Scientist: The target is a Gp49 family protein from Slackia exigua: MTAPHKIPESAIDEIIARSAIHAWKEYDSCTVVTMRLPNGYVLVESSGCIDPAEYDHDLGVETCMKALKRRVWQLEGYRGKQAFHDAQEAEDA

The starting binder is a nanobody: EVQLVESGGGLVQPGGSLRLSCAASGFSLDFYIMSWVRQAPGKGLEWVAVISSGGSIIDYVDSVKGRFTISRDNAKKSLYLQMNSLRAEDTAVYYCARSLNGENLRSLDFDVRGQGTLVTVSS

The predicted pose of the binder on its target:
Amino acid sequence: MTAPHKIPESAIDEIIARSAIHAWKEYDSCTVVTMRLPNGYVLVESSGCIDPAEYDHDLGVETCMKALKRRVWQLEGYRGKQAFHDAQEAEDA
Amino acid sequence: EVQLVESGGGLVQPGGSLRLSCAASGFSLDFYIMSWVRQAPGKGLEWVAVISSGGSIIDYVDSVKGRFTISRDNAKKSLYLQMNSLRAEDTAVYYCARSLNGENLRSLDFDVRGQGTLVTVSS
């Protein structure tokens, strides 16, 4: 099966859905989210506020998860590009 | 602030149907794994069904397969459980629950759980 030329969002969502994810509040003003992908790769994001009284944990988690999804998408994009390159090398050999 | 509120429970005869709803407030469902769990009278908590954040992964405990259907509508911040062909052993308080962690989709380790809705199946 050749690498797809287009990565569907559902593929990214599935990777995230199977990942170990932990989120917590740090230093009264910052949400930290860690994600270990199914293959063991680890990502970390954080999101903080200036005034601790305005801290919103669930907004912080959402902000971090959006960033993490973008990073997973980048990783899959790189993998897909490499697979395409490898297939062209084999075809040309 | 963060809440899950279940509804749709009630008394129903064996063979009947109910549709449970779970309304989320204070957060977006977009990144959460959502589950239904139940607790029968005098029993421990039992995992019933799970649906991944994008809806692509769905699983059920064997005793409800083919009879129950989990679904979600992230835009409406809602989770649903359609329960058909109900049996006396389905009598329980049903809870919806959220989790970020996807390592074990059948886990009972949740960060938020609702107050529950009672389903009684009795002739």

How does it sit?

Colleague: All structures and outcomes here are predictions from a modeled interface, not measurements. Numbering is sequential along each chain, with no antibody scheme.

On one target helix, binder Val2 and Phe27 rest against Asp58, which forms a salt bridge with binder Arg98, while CDR1's Phe31 covers Met65, Lys66 and Lys69. On another, CDR2's Ile57 meets Glu14 and Arg18. In CDR3, Leu100 touches target Ile21 and Met65, Gly102 pairs backbones with Ser19, and Glu103 lies against Ala20 and forms a salt bridge with Arg36.

Scientist: What happens with Phe31 to Ile and Arg98 to Gly in the binder?

Colleague: The mutant ranks far lower than the start, with no reliable pose. It removes both an aromatic ring and the charge paired with target Asp58, and either could matter.

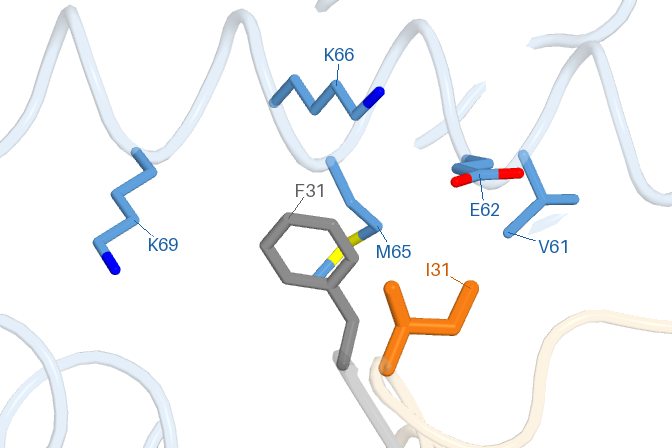
Phe31 to Ile near target Met65 and Lys66, with the old side chain gray, the new orange and target residues blue. The close-ups each come from a single predicted structure, whose polar contacts are dashed; some don't hold up in repeat predictions, and the text doesn't count them.

Scientist: And Phe31 to Pro, Ile57 to Val and Gly102 to Asp?

Colleague: Predicted affinity is far lower, and the placement is uncertain. Proline may distort CDR1, or aspartate may disturb the backbone pairing with target Ser19.

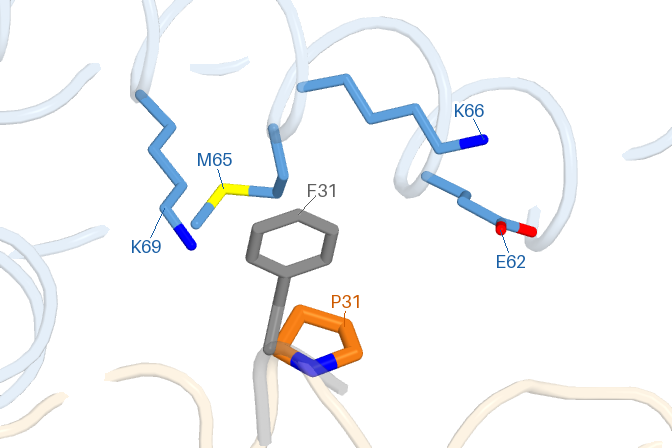
Phe31 to Pro, overlaid on the earlier pose near target Met65 and Lys66.

Scientist: What about Asn101 to Asp in CDR3?

Colleague: It ranks about level, so the start remains the working design. Asparagine only grazes target Ser19 through His22; aspartate hydrogen-bonds to Ile21's backbone, without evident benefit.

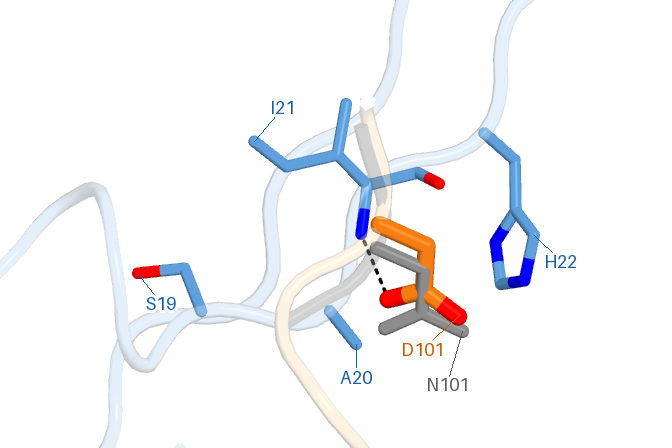
Asn101 to Asp beside target Ile21.

Scientist: Phe31 to Glu with Glu103 to Phe?

Colleague: That comes out far behind in the prediction, with no dependable pose. Phenylalanine cannot keep the salt bridge to target Arg36, and glutamate probably suits nonpolar Met65 poorly.

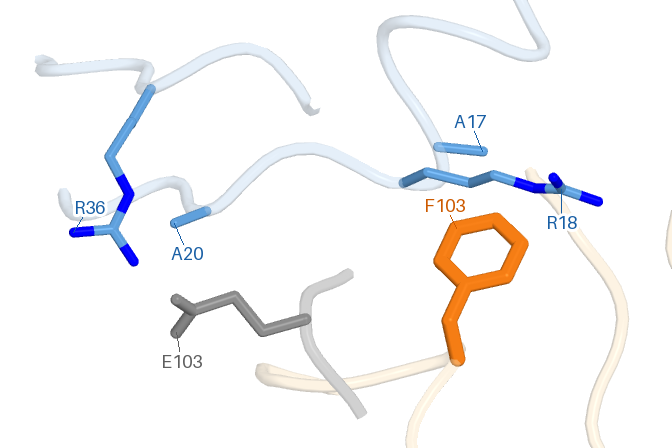
Glu103 to Phe, overlaid on the earlier pose near target Ala20 and Arg36.

Scientist: How about Phe31 to Met alone?

Colleague: Predicted affinity decreases. Methionine keeps target Met65 and Lys66 and trades Lys69 for Glu62, while binder Ser56 picks up Glu14. A flat ring may cover this helix better than a flexible chain.

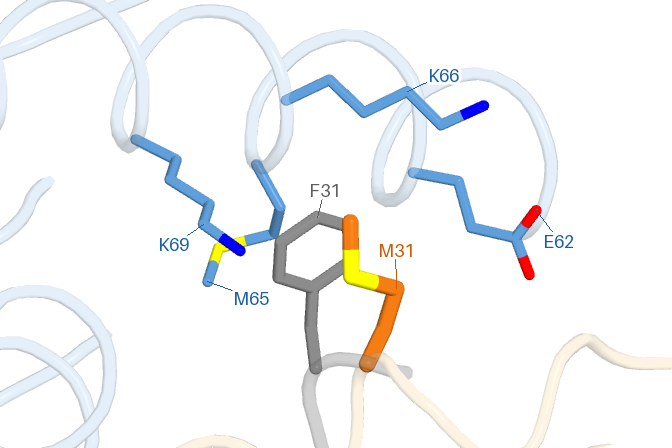
Phe31 to Met beside target Glu62, Met65, Lys66 and Lys69.

Scientist: Phe31 to Trp, Gly102 to Asp and Glu103 to Trp?

Colleague: This scores far below the start and cannot be placed confidently. The charge facing target Arg36 disappears, and three larger side chains may crowd the interface.

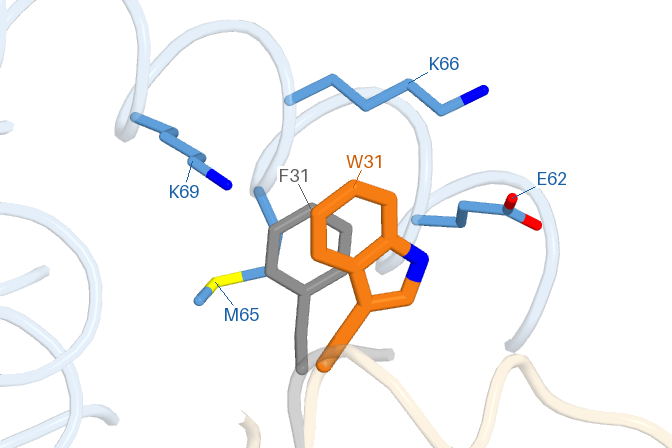
Phe31 to Trp, overlaid on the earlier pose near target Met65 and Lys66.

Scientist: What of Phe31 to Tyr, Ser53 to Gln and Asn101 to Asp?

Colleague: Predicted affinity increases, and all three enter the working design. Tyr31 lies on target Glu62, Met65 and Lys66, leaving Lys69. In CDR2, Gln53 reaches target Ala17, where serine only brushed Asp13. Asp101 again bonds to Ile21's backbone. It was neutral alone, so the gain probably involves the other substitutions.

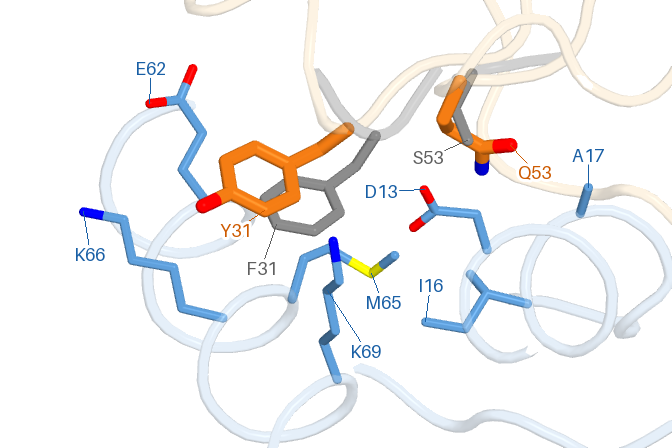
Phe31 to Tyr and Ser53 to Gln, with target Ala17, Glu62, Met65 and Lys66.

Scientist: Then Ile33 to Leu and Gly55 to Ser?

Colleague: The pair ranks higher and is kept. In CDR1, Leu33 settles against target Ala17, which isoleucine hardly reached, while Gln53 gives up that contact. Ser55 adds a faint touch on target Asp13. Leucine's shape may fit better, though its effect isn't isolated.

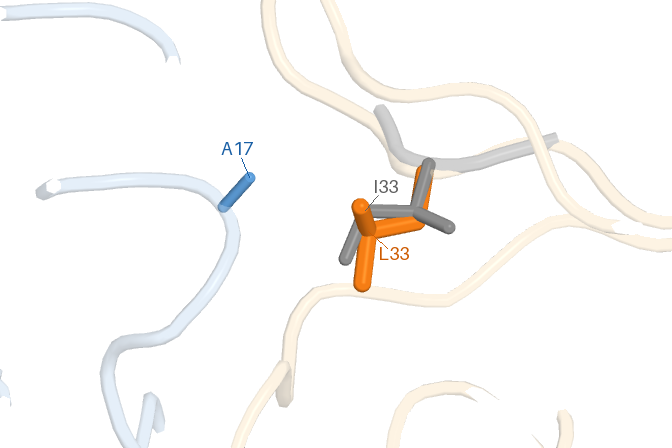
Ile33 to Leu beside target Ala17.

Scientist: What does reverting Gln53 to Ser do?

Colleague: Predicted affinity decreases sharply. Gln53's backbone hydrogen-bonds to target Asp13, whereas serine holds no steady contact, and binder Ser56 also leaves target Ser10. The glutamine side chain may therefore help position the whole loop.

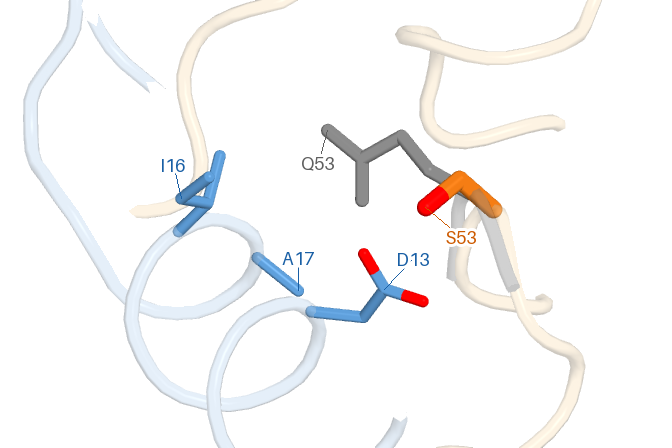
Gln53 to Ser near target Asp13, Ile16 and Ala17.

Scientist: And Gln53 to Ile with Asp101 to Asn?

Colleague: It scores far below the working design. The hydrogen bonds from these positions to target Asp13 and Ile21 give way to glancing contacts, and binder Ser56 again loses Ser10. That fits a loop-shaping role for glutamine, although Asn101 may contribute.

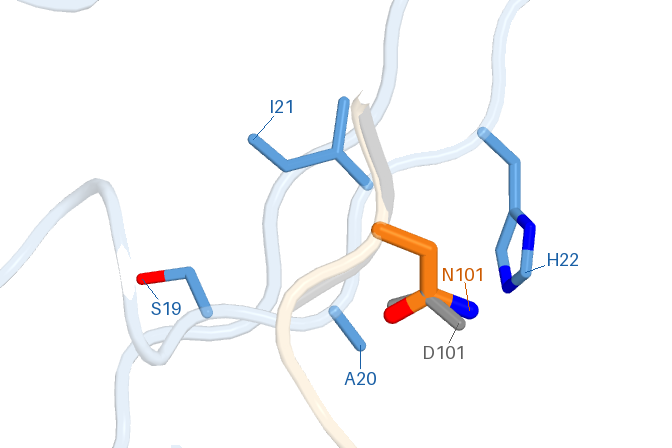
Asp101 to Asn beside target Ser19 through His22.

Scientist: Within CDR2, what about Ser52 to Gly, Gly54 to Ser and Ser56 to Asn?

Colleague: The mutant ranks lower. All three original residues hydrogen-bond to target Asp13; afterward, of these, only Ser54 does. Asn56 still touches Asp13 but leaves Ser10, and binder Gln53 regains Ala17. The thinner bonding around the carboxylate is a likely cause.

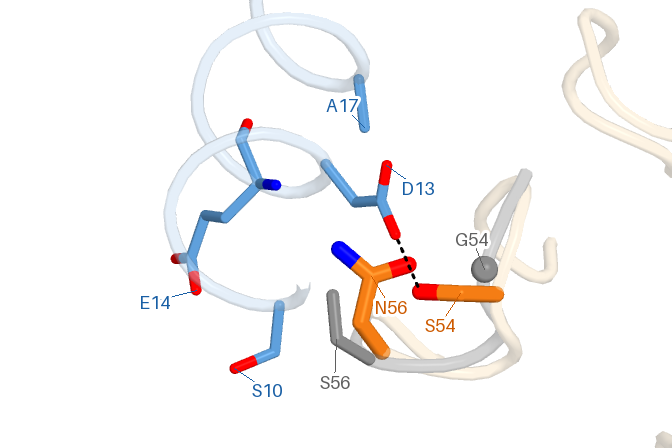
Ser56 to Asn and Gly54 to Ser near target Ser10 and Asp13.

Scientist: Tyr32 to Ile, in CDR1?

Colleague: Predicted affinity is much lower, with no trustworthy pose. Tyr32 only skims target Asp58 and Val61, so its contacts don't explain this. Perhaps the ring supports the binder's own loops.

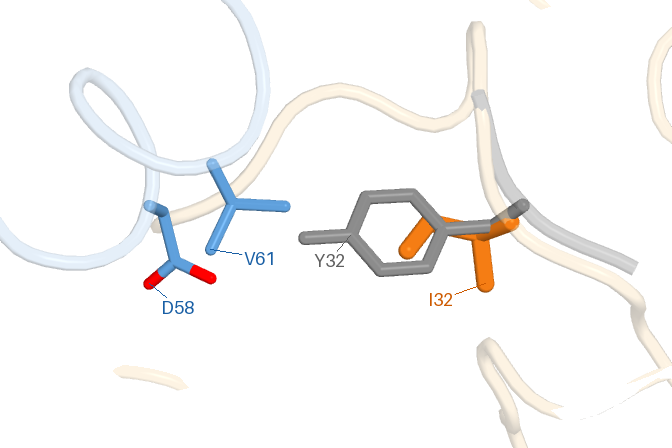
Tyr32 to Ile near target Asp58 and Val61.

Scientist: How do Gln53 to Ala and Gly54 to Arg fare?

Colleague: They come out far behind in the prediction, and the pose is unresolved. Both original backbones bond to target Asp13. Arginine could complement that charge, but its bulk, or the loss of glutamine, may disrupt the turn.

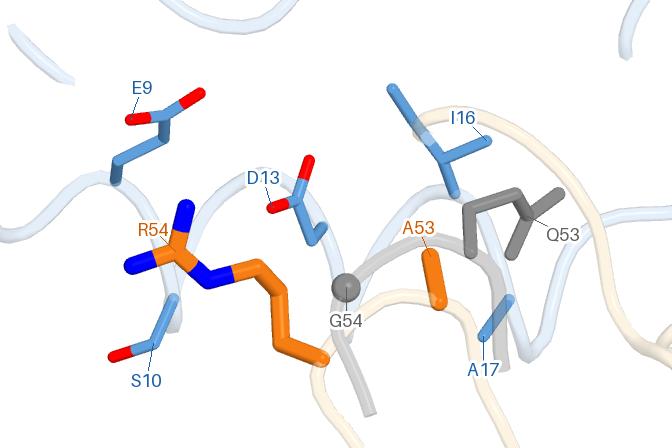
Gly54 to Arg and Gln53 to Ala near target Asp13.

Scientist: And Ile57 to Val by itself?

Colleague: It scores above the working design and is carried forward. Valine keeps target Glu14 and exchanges Arg18 for Ala17, while binder Ser55 gains a backbone hydrogen bond to Asp13. The shorter side chain may let CDR2 sit closer.

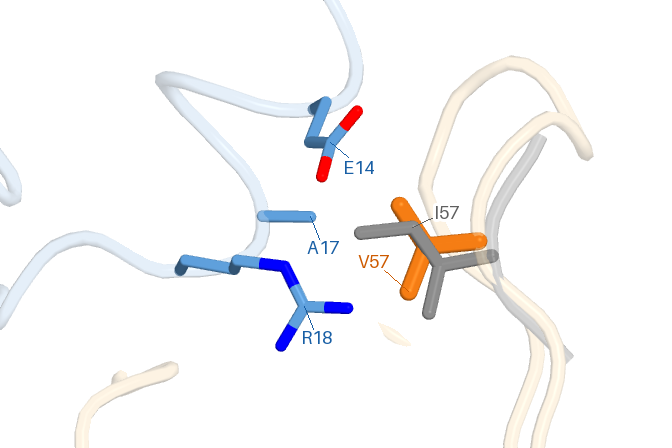
Ile57 to Val beside target Glu14, Ala17 and Arg18.

Scientist: Ser28 to Asp, Tyr31 to Arg and Gly54 to Asn?

Colleague: This ranks far lower, without a convincing pose. Ser28's backbone bonds to target Glu62, which might repel aspartate. Losing the ring over target Met65, or glycine's flexibility beside Asp13, could also hurt.

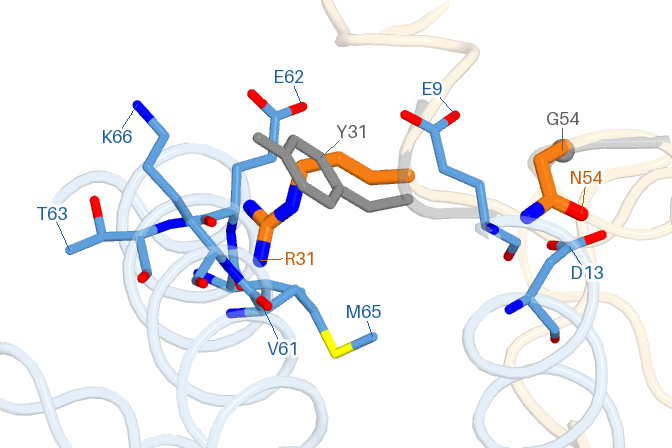
Tyr31 to Arg and Gly54 to Asn, overlaid on the earlier pose near target Asp13, Glu62 and Met65.

Scientist: What about Ser56 to Lys with Leu100 to Ser?

Colleague: Predicted affinity decreases greatly, and no clear placement emerges. Lysine removes a hydroxyl suited to target Asp13, while serine probably cannot fill leucine's hydrophobic place among target Ile21, Val61 and Met65.

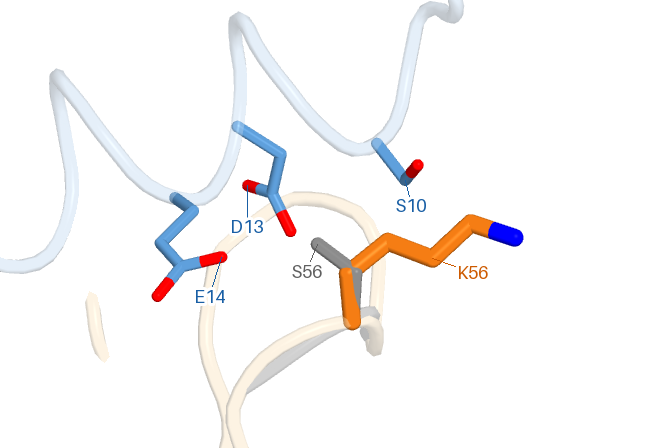
Ser56 to Lys, overlaid on the earlier pose near target Ser10 and Asp13.

Scientist: And Tyr31 to Val, Ser56 to His and Val57 to Trp?

Colleague: The mutant comes out behind in the prediction. Val31 keeps tyrosine's partners, His56 keeps serine's and adds target Glu9, and Trp57 trades Glu14 for Arg18. Elsewhere in the binder, Leu105 loses Arg18, Asp101 swaps its Ile21 bond for contact with Ala20, and Ser28 meets Glu62 through its side chain instead of its backbone. Added bulk in CDR2 may shift the other loops.

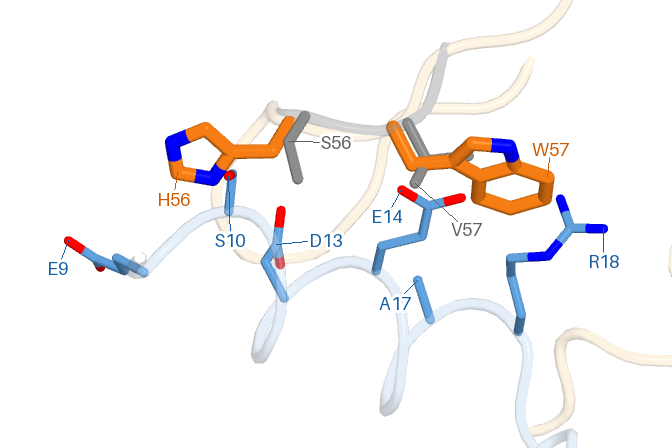
Ser56 to His and Val57 to Trp near target Glu9, Asp13 and Arg18.

Scientist: Which design is best overall?

Colleague: The one combining Phe31 to Tyr, Ile33 to Leu, Ser53 to Gln, Gly55 to Ser, Ile57 to Val and Asn101 to Asp. Its predicted affinity is far higher than the start's, and its interface is modeled confidently.

Its sequence is: EVQLVESGGGLVQPGGSLRLSCAASGFSLDYYLMSWVRQAPGKGLEWVAVISQGSSVIDYVDSVKGRFTISRDNAKKSLYLQMNSLRAEDTAVYYCARSLDGENLRSLDFDVRGQGTLVTVSS

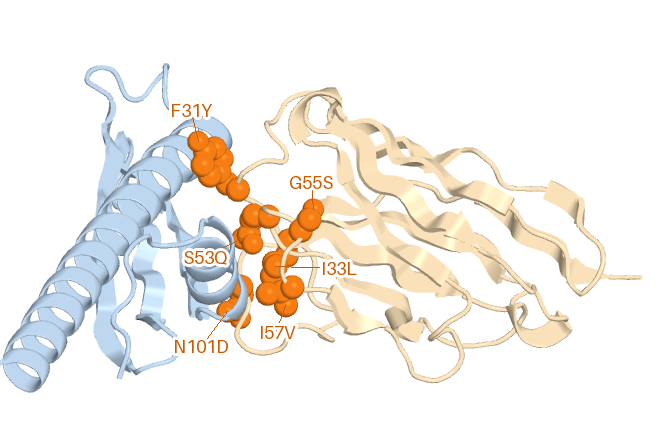
The final complex, with the target pale blue, the binder pale orange and changed side chains as orange spheres.

Scientist: So what does this target want from a binder?

Colleague: The predictions favor a CDR2 that surrounds target Asp13 with hydrogen bonds, using small residues at 52 and 54 through 56, and glutamine at 53. Beside it, the modest aliphatic side chains of Leu33 and Val57 meet target Ala17.

On the other helix, they favor phenylalanine or tyrosine at binder position 31 over target Met65 and Lys66, with Tyr32 retained. The best design also keeps hydrophobic Leu100, the bonds from Asp101 and Gly102 to the target backbone, and Arg98 and Glu103 opposite target Asp58 and Arg36, although no mutant isolates a benefit from these.

Avoid methionine at 31, isoleucine at 32 and serine at 53, each of which lowers predicted affinity alone. The combined substitutions also suggest caution about crowding the CDR2 turn, placing a charge at 31 or removing either salt bridge.